The site on the Mycobacteriales sigma 54 modulation/S30EA ribosomal C-terminal domain-containing protein posed a problem of mixed chemistry. Acidic and basic side chains lay among exposed tyrosines and aliphatic groups, so a partner had to accommodate both signs of charge while covering nonpolar surface.

Target sequence: MATAPLARPNPPAVDHTGRAVFIRRKPVVLRRATPLQAVAVMDAMDYDAHLFTDAETGEDAMVYRAGPSGLRLSRQRQVYPPGWAWSPRASGPPAPLTVNSRATPALTESSAVFRAREHAFHLLFYTEVATGRGNLLYPRYDGNLGIIAAAQRV

The starting minibinder had 88 residues, forming three helices and a short C-terminal tail: SEEERRFLEWLRKVYPEVIKRYKRSVRRLRNARPNSEAYERYKRRVRKYEALLRALEEILAKFRRGSGSLDVLVRKLDKIEDKIEIRQ

A model of the two together, with the target as the first chain:
Amino acid sequence: MATAPLARPNPPAVDHTGRAVFIRRKPVVLRRATPLQAVAVMDAMDYDAHLFTDAETGEDAMVYRAGPSGLRLSRQRQVYPPGWAWSPRASGPPAPLTVNSRATPALTESSAVFRAREHAFHLLFYTEVATGRGNLLYPRYDGNLGIIAAAQRV
Amino acid sequence: SEEERRFLEWLRKVYPEVIKRYKRSVRRLRNARPNSEAYERYKRRVRKYEALLRALEEILAKFRRGSGSLDVLVRKLDKIEDKIEIRQ
Repeated sequence: MATAPLARPNPPAVDHTGRAVFIRRKPVVLRRATPLQAVAVMDAMDYDAHLFTDAETGEDAMVYRAGPSGLRLSRQRQVYPPGWAWSPRASGPPAPLTVNSRATPALTESSAVFRAREHAFHLLFYTEVATGRGNLLYPRYDGNLGIIAAAQRV
Repeated sequence: SEEERRFLEWLRKVYPEVIKRYKRSVRRLRNARPNSEAYERYKRRVRKYEALLRALEEILAKFRRGSGSLDVLVRKLDKIEDKIEIRQ
């Protein structure tokens, strides 16, 4: 295999005062659910986002709120045109569930943290390259970062 | 100490968020039709946030008295954050 110089690691995350920012990682065995079931869980628990394994596609996914009336679905690999997955005959309108048209980025944890810090950060759903599973990176109120990391059953 | 100052900053961010969610849940419960699914959902949320507010008040009281180790208080506040974070 051809050798190349090792890339330098990203610098450690620091906050605006120069303090180290720690990652609090929570491994979770995700529940299988349909996207509509996941929305119901998100609503019942008063969450703004909910990570699950999509029973329809077998991949990890996230439902989340995007604005006052928007519900969205991100999947690791299976993307549909925006909106068409929710055309099925729900005759009374819940807020529409829009499918994010892009697959999640495949990142290492350090690359995910670096990417989140370069932009106005709120949530980053990504595929962890080491596991192939969906992870959710989010800001904590303690000033650190949290990761919900999809884990296998043990 | 610096650890104590960071703990208070964290508490100052969590406490108002729980209050905001509590007030929102109370308003929604008041506006929900009795015996509806929405009514029961908001009732559960009100009870959840009441319990979190009591826990926060206990944490703050213990911190002010100097009772219990800071590590114990940090773990308790972390559990409260788990209940309000975007999750699973």

All structures and binding outcomes described here were computed, and none was measured. Mutations always refer to the binder.

## Step 1: helix 1 and the tail

With Glu17→Arg/Glu85→Ala/Gln88→Met in place, predicted binding was about the same as for the running best, then the starting design. Arg17 added a salt bridge to target Asp48 and a hydrogen bond to target Tyr141, while Ala85 still touched target Tyr138. Met88 traded a backbone hydrogen bond with target His50 for packing on target Val28. Gains and losses may have cancelled, and the mutations were set aside.

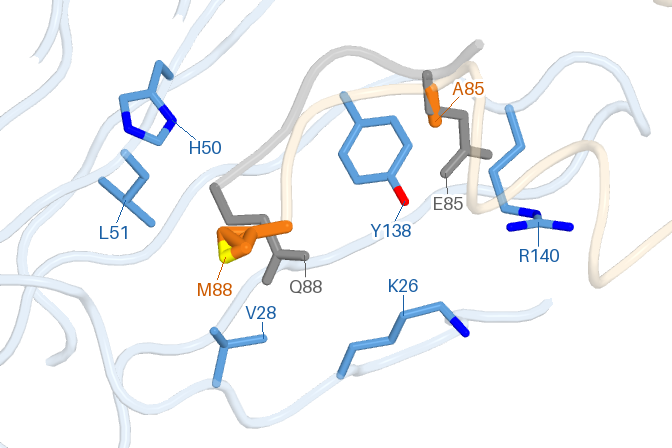
Gln88→Met and Glu85→Ala near target Val28, His50 and Tyr138, with old side chains gray, new ones orange and target residues blue. Throughout, dashed lines are the polar contacts of just the one model drawn; only those that persist from model to model count as bonds in the text.

## Step 2: helix 3 and the tail

Glu81→Trp/Lys83→Tyr/Arg87→His, when placed in the running best, shifted predicted binding very unfavorably. No reliable pose emerged. Glu81 had formed a salt bridge with target Arg140 and a hydrogen bond to the backbone of target Tyr141, a pairing that an indole could not reproduce. Arg87 had packed on target Tyr47 and Ile148, whereas Lys83 had been peripheral. The individual effects could not be separated.

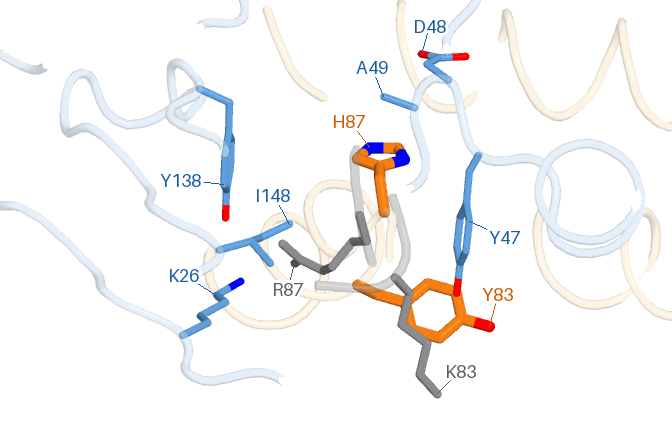
Arg87→His and Lys83→Tyr with target Lys26, Tyr47 and Ile148.

## Step 3: helices 1 and 2 and the tail

The predicted consequence of Glu17→Ala/Arg45→Asn/Ile86→Pro was strengthened binding. Ala17 still packed on target Tyr141. Asn45 gave up a salt bridge to target Asp46 and hydrogen-bonded to the backbone of target Ala44, while binder Arg28 and Arg24 gained pairings with target Asp46 and Asp48, respectively. Pro86 lay against target Leu136 and Tyr138, and its ring may have stiffened the tail. The mutations were carried forward together as the new running best.

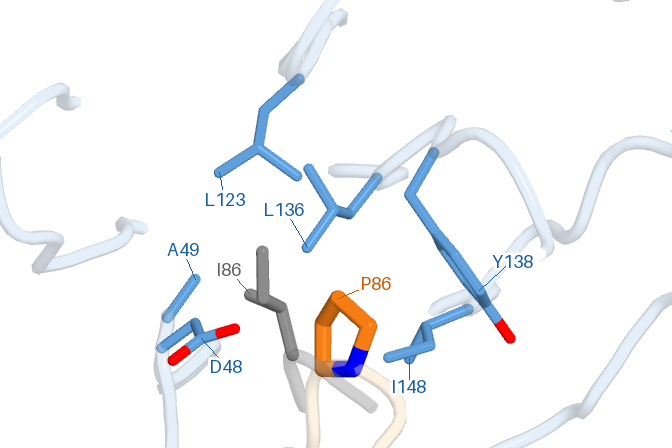
Ile86→Pro with target Ala49, Leu123, Leu136 and Tyr138.

## Step 4: positions 41, 81 and 87

The complex with the binder bearing Arg41→Met/Glu81→Leu/Arg87→Lys was predicted to be far looser than with the running best. Met41, in helix 2, packed on target Asp43 and Ala44, and Lys87 made the same contacts as the arginine. Leu81 still touched target Tyr141 but lost the hydrogen bond to its backbone and the salt bridge to target Arg140, the likeliest source of the decline.

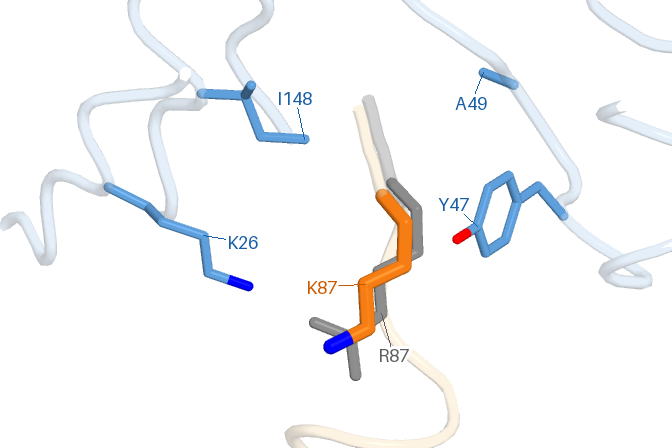
Arg87→Lys with target Lys26 and Tyr47.

## Step 5: helices 1 and 3

With Glu2→Ala/Ser25→Phe/Glu81→Val in place, predicted binding was much weaker than for the running best. Ala2 lost a salt bridge to target Arg19, and Val81 retained only packing on target Tyr141. Phe25 settled against target Asp46, while binder Arg28 lost its pairing with that residue and binder Arg24 lost target Asp48. Nonpolar contact apparently compensated poorly for the missing ion pairs.

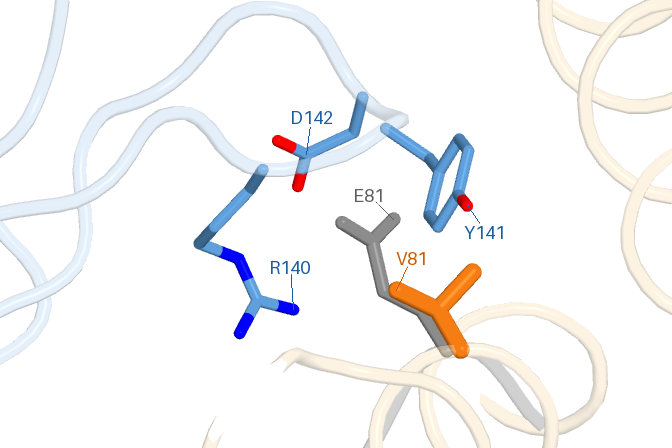
Glu81→Val with target Arg140, Tyr141 and Asp142.

## Step 6: near the chain ends

Arg5→His/Asp82→Met/Gln88→Lys, when placed in the running best, left predicted binding where it was. His5 removed a positive charge from beside target Arg19. Met82 replaced salt bridges to target Arg24 and Lys26 with packing on that arginine, and Lys88 found no lasting partner. The ion pairs at position 82 thus seemed dispensable, though the variant was not kept.

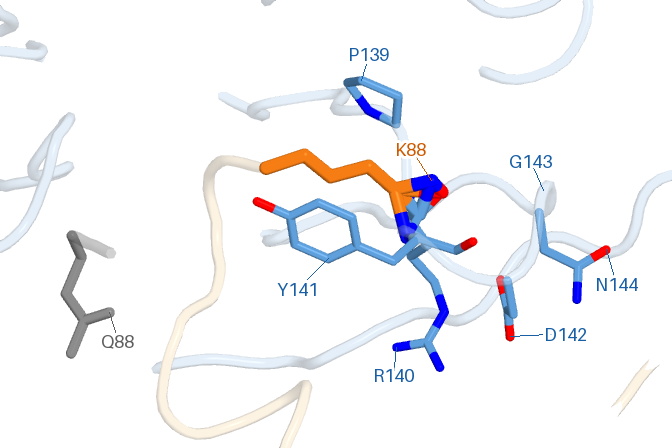
Gln88→Lys with target Arg140, Tyr141 and Asp142, the old binder laid onto the new pose.

## Step 7: positions 24, 49 and 85

The predicted consequence of Arg24→Lys/Tyr49→Ala/Glu85→Leu was weakened binding. Binder Lys24 kept the salt bridge to target Asp46 but lost Asp48, and Ala49 removed the phenol that had hydrogen-bonded to Asp46. Since step 3, Glu85 had paired with target Lys26 and Arg140 and hydrogen-bonded to target Tyr138, whereas leucine offered only packing. Any of these polar losses could have contributed.

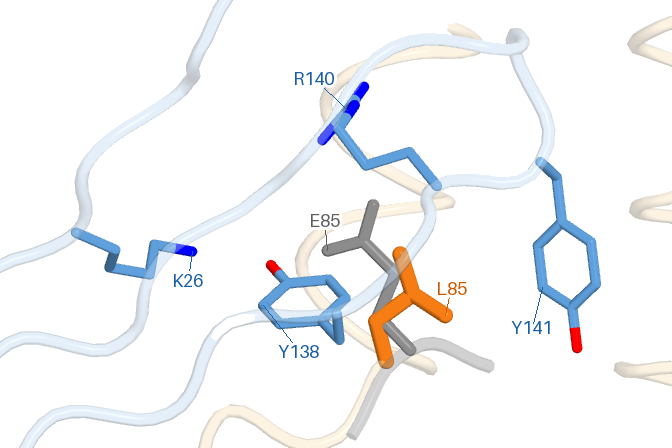
Glu85→Leu with target Lys26, Tyr138, Arg140 and Tyr141.

## Step 8: end of helix 3 and the tail

The complex with the binder bearing Asp82→Glu/Arg87→Gln was predicted to be tighter than with the running best. Arg87 had held a positive charge close to target Lys26. Neutral Gln87 removed that repulsion, hydrogen-bonded to the backbone of target Leu51 and packed on target Leu51 and Ile148. Glu82 lost the aspartate's salt bridges, so glutamine was the more plausible contributor, though it was not tested alone. Both mutations entered the running best.

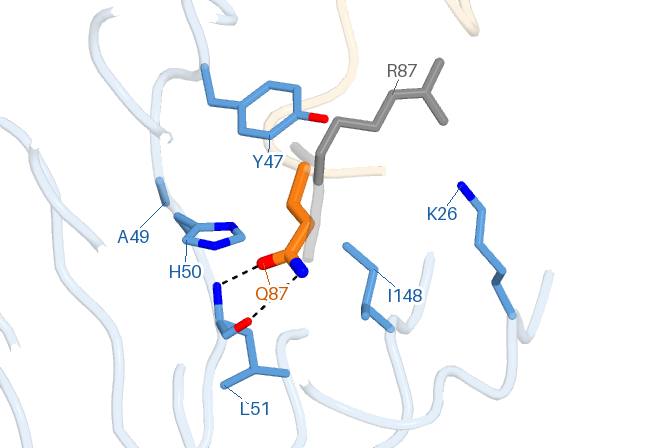
Arg87→Gln with target Lys26, Leu51 and Ile148.

## Step 9: helices 2 and 3

With Tyr49→Phe/Asp78→Ala/Glu81→Ala in place, predicted binding was far weaker than for the running best. Phe49 still packed on target Asp46 but had no hydroxyl to bond with it. Both alanines lost touch with the target, leaving helix 3 without its salt bridges to target Arg24 and Arg140. That loss of charge complementarity probably weighed heavily.

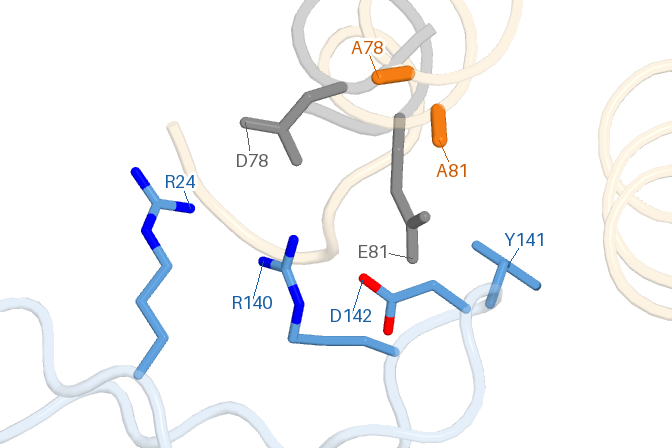
Glu81→Ala and Asp78→Ala with target Arg24, Arg140 and Tyr141.

## Step 10: positions 41, 81 and 85

Arg41→Lys/Glu81→Asp/Glu85→Leu, when placed in the running best, shifted predicted binding unfavorably. Asp81, shorter by a methylene, hydrogen-bonded to the backbone of target Tyr141 and Asp142 but no longer paired with target Arg140. Leu85 again forfeited the glutamate's polar contacts, and Lys41 lost a salt bridge to target Asp43. Binder Glu82 picked up target Lys26 and Arg140, which, along with the carboxylate retained at 81, may have limited the damage.

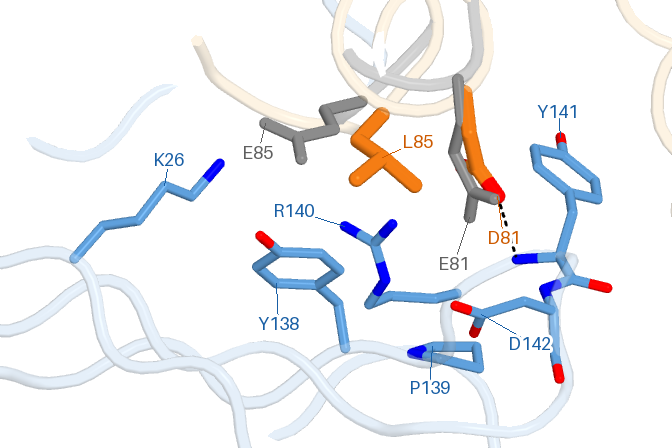
Glu81→Asp and Glu85→Leu with target Lys26, Tyr138, Arg140 and Tyr141.

## Step 11: positions 10, 28 and 81

The predicted consequence of Trp10→Tyr/Arg28→Asp/Glu81→Leu was greatly weakened binding. Tyr10 covered target Tyr141 and Asp142 as tryptophan had. Asp28 exchanged a salt bridge with target Asp46 for likely repulsion from target Asp43. Leu81 made only packing contacts, and binder Asp78 also lost its ion pairs, so both the acidic and the basic patch appeared less well matched.

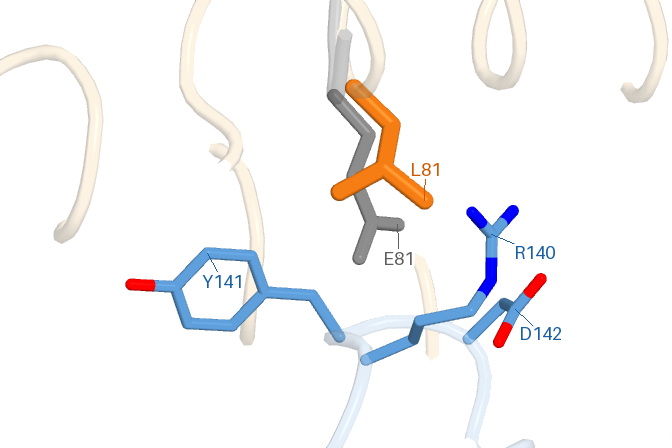
Glu81→Leu with target Arg140, Tyr141 and Asp142.

## Step 12: positions 41, 48 and 78

The complex with the binder bearing Arg41→Ile/Lys48→Arg/Asp78→Asn was predicted to be no different in strength from the running best. Ile41 packed on target Ala44 without pairing with Asp43, and Arg48, like the lysine, only grazed target Met45. Asn78 replaced salt bridges with a hydrogen bond to target Arg140. Charge therefore seemed optional at 41 and 78, pointing to Glu81 or Tyr49 as the costlier loss in step 9. The running best stood.

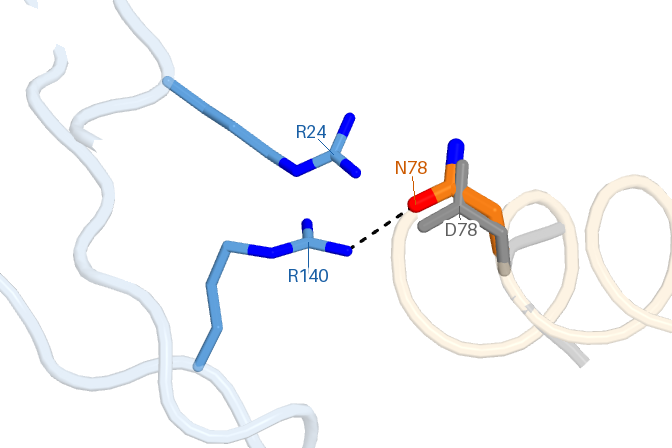
Asp78→Asn with target Arg24 and Arg140.

## Step 13: along helix 1

With Arg6→Tyr/Trp10→His/Arg24→Tyr in place, predicted binding was much weaker than for the running best. Tyr6 hydrogen-bonded to target Asp142, and His10 kept contact with target Tyr141 through a smaller ring. Binder Tyr24 lost the arginine's hold on target Asp46 and Asp48, and binder Arg28 also let go of Asp46. Although binder Arg21 engaged that aspartate, disruption of this cluster or reduced cover of Tyr141 could explain the result.

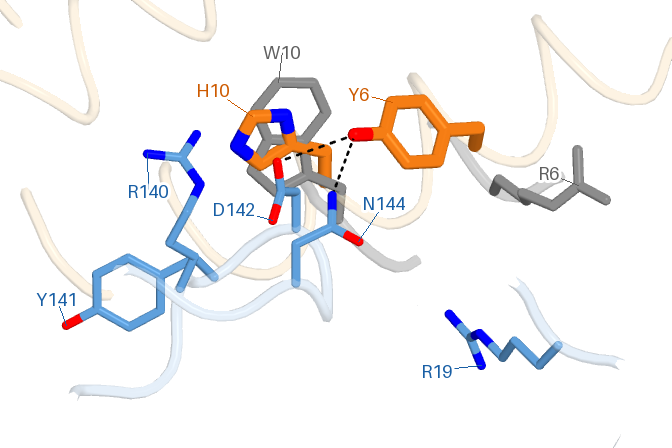
Arg6→Tyr and Trp10→His with target Arg19, Tyr141 and Asp142.

## Step 14: positions 21, 49 and 88

Arg21→Gln/Tyr49→Phe/Gln88→Glu, when placed in the running best, shifted predicted binding sharply for the worse, and the binder could not be placed with confidence. Arg21 had paired with target Asp48, Tyr49 had hydrogen-bonded to target Asp46, and Gln88 had rested on target Tyr47. Removing a cation and a hydroxyl while adding an anion plausibly suited this acidic loop poorly.

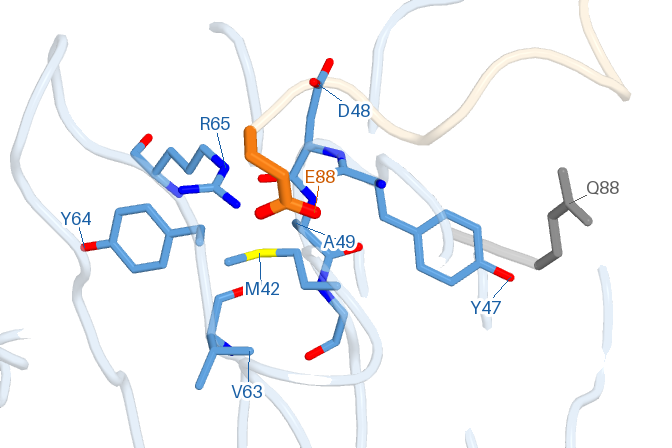
Gln88→Glu with target Tyr47, Asp48 and His50, the variant laid onto the earlier design's pose.

## Step 15: helices 1 and 2

The predicted consequence of Arg6→Thr/Arg28→Tyr/Arg41→Tyr was preserved binding. Thr6 removed a like charge from beside target Arg19. Tyr28 gave up the salt bridge to target Asp46 but also the repulsion from target Arg65, and Tyr41 still packed on target Ala44. Relief of repulsion may have balanced the lost ion pairs. These arginines seemed replaceable, but the variant was not adopted.

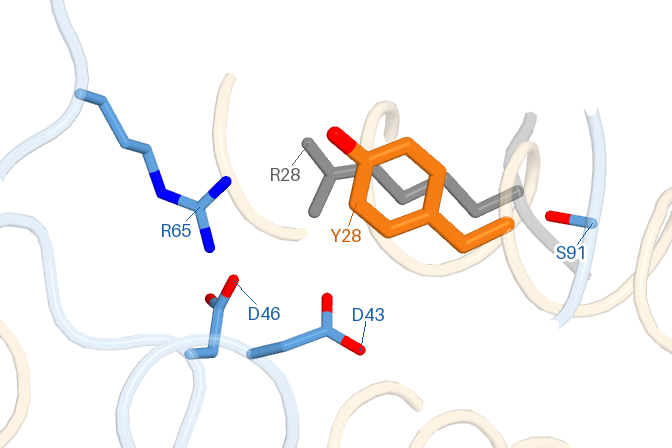
Arg28→Tyr with target Asp43, Asp46 and Arg65.

## Step 16: positions 21, 42 and 81

The complex with the binder bearing Arg21→Lys/Tyr42→Leu/Glu81→Leu was predicted to be far looser than with the running best. Lys21 preserved the salt bridge to target Asp48, and Leu42 lost only a marginal contact with target Asp43. Leu81 again could not pair with target Arg140 or bond to the backbone of target Tyr141. With such mild accompanying changes, this was the clearest indication that Glu81 mattered.

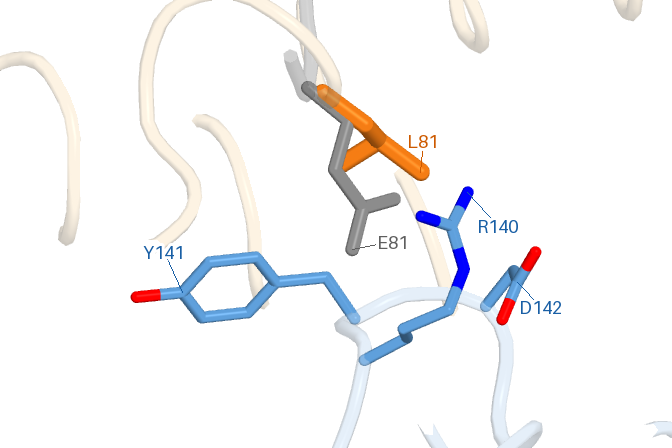
Glu81→Leu beside target Arg140, Tyr141 and Asp142.

## Step 17: positions 20, 41 and 88

With Lys20→Phe/Arg41→Ala/Gln88→His in place, predicted binding was stronger than for the running best. His88 kept the packing on target Tyr47 and added a hydrogen bond to the backbone of target Met45, while binder Arg21 gained a salt bridge and a hydrogen bond with target Asp46. These contacts may have outweighed the ion pair with target Asp43 that Ala41 gave up. Position 20 made no lasting contact before or after, leaving its role unexplained. All three mutations were carried forward.

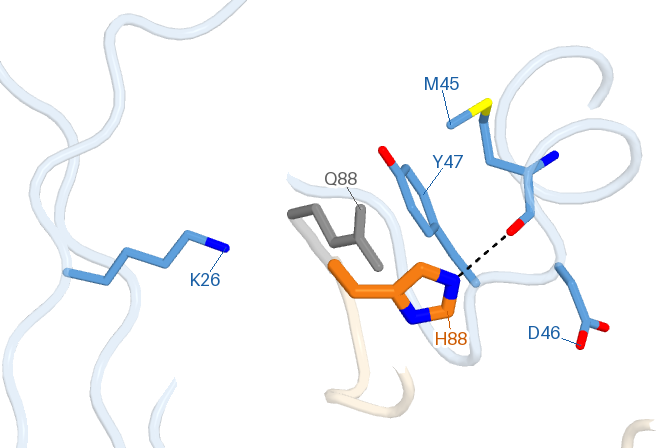
Gln88→His with target Met45, Asp46 and Tyr47.

## Step 18: positions 24, 45 and 86

Arg24→Tyr/Asn45→Ser/Pro86→Met, when placed in the running best, shifted predicted binding very unfavorably, leaving no dependable pose. Binder Arg24 had paired with target Asp46, and Asn45 had bonded to the backbone of target Ala44. Pro86 had made main-chain hydrogen bonds with target Asp48 and Ala49 and packed on target Leu123 and Tyr138. Tyrosine at 24 had also accompanied the decline in step 13, though a more flexible tail could have contributed here.

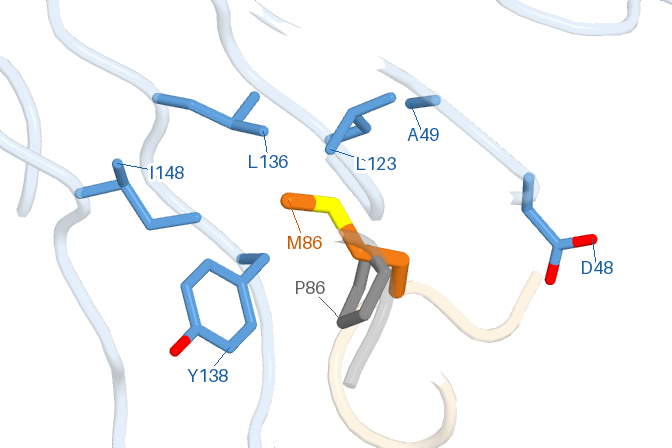
Pro86→Met with target Asp48, Ala49, Leu123 and Tyr138.

## The resulting design

The overall best combined the mutations of steps 3, 8 and 17. It had a confidently modelled interface and was predicted to bind far better than the starting design.

Final sequence: SEEERRFLEWLRKVYPAVIFRYKRSVRRLRNARPNSEAYEAYKRNVRKYEALLRALEEILAKFRRGSGSLDVLVRKLDKIEEKIEPQH

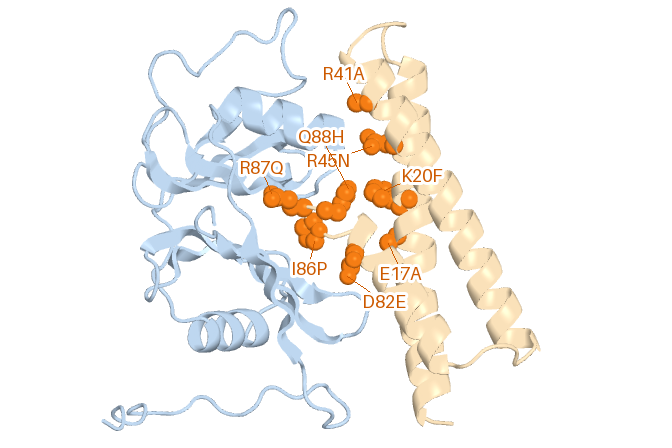
The whole final complex, with the target pale blue, the binder pale orange and side chains that differ from the start as orange spheres.

## What the predictions favored

Because mutations always came in groups, each preference was an inference. The most consistent was for glutamate at binder position 81, which reached both target Arg140 and the backbone of target Tyr141. Every variant with a nonpolar residue there fared far worse, and the one with aspartate also fell short. Binder Glu85 supported this basic patch, while binder Trp10, Lys13, Val14, Ala17 and Ile84 enclosed Tyr141.

At target Asp46 and Asp48, the predictions favored cations and hydrogen-bond donors: binder Arg21, Arg24 and the hydroxyl of Tyr49. In the tail, they favored Pro86 against target Leu123 and Tyr138, neutral Gln87 near target Lys26, and His88 on target Tyr47. Binder positions 6, 28, 41, 78 and 82 tolerated at least one uncharged replacement.

The changes to avoid, on these predictions, were replacing Glu81, putting leucine at 85 or tyrosine at 24, removing the hydroxyl of Tyr49, and adding negative charge near the target's aspartates.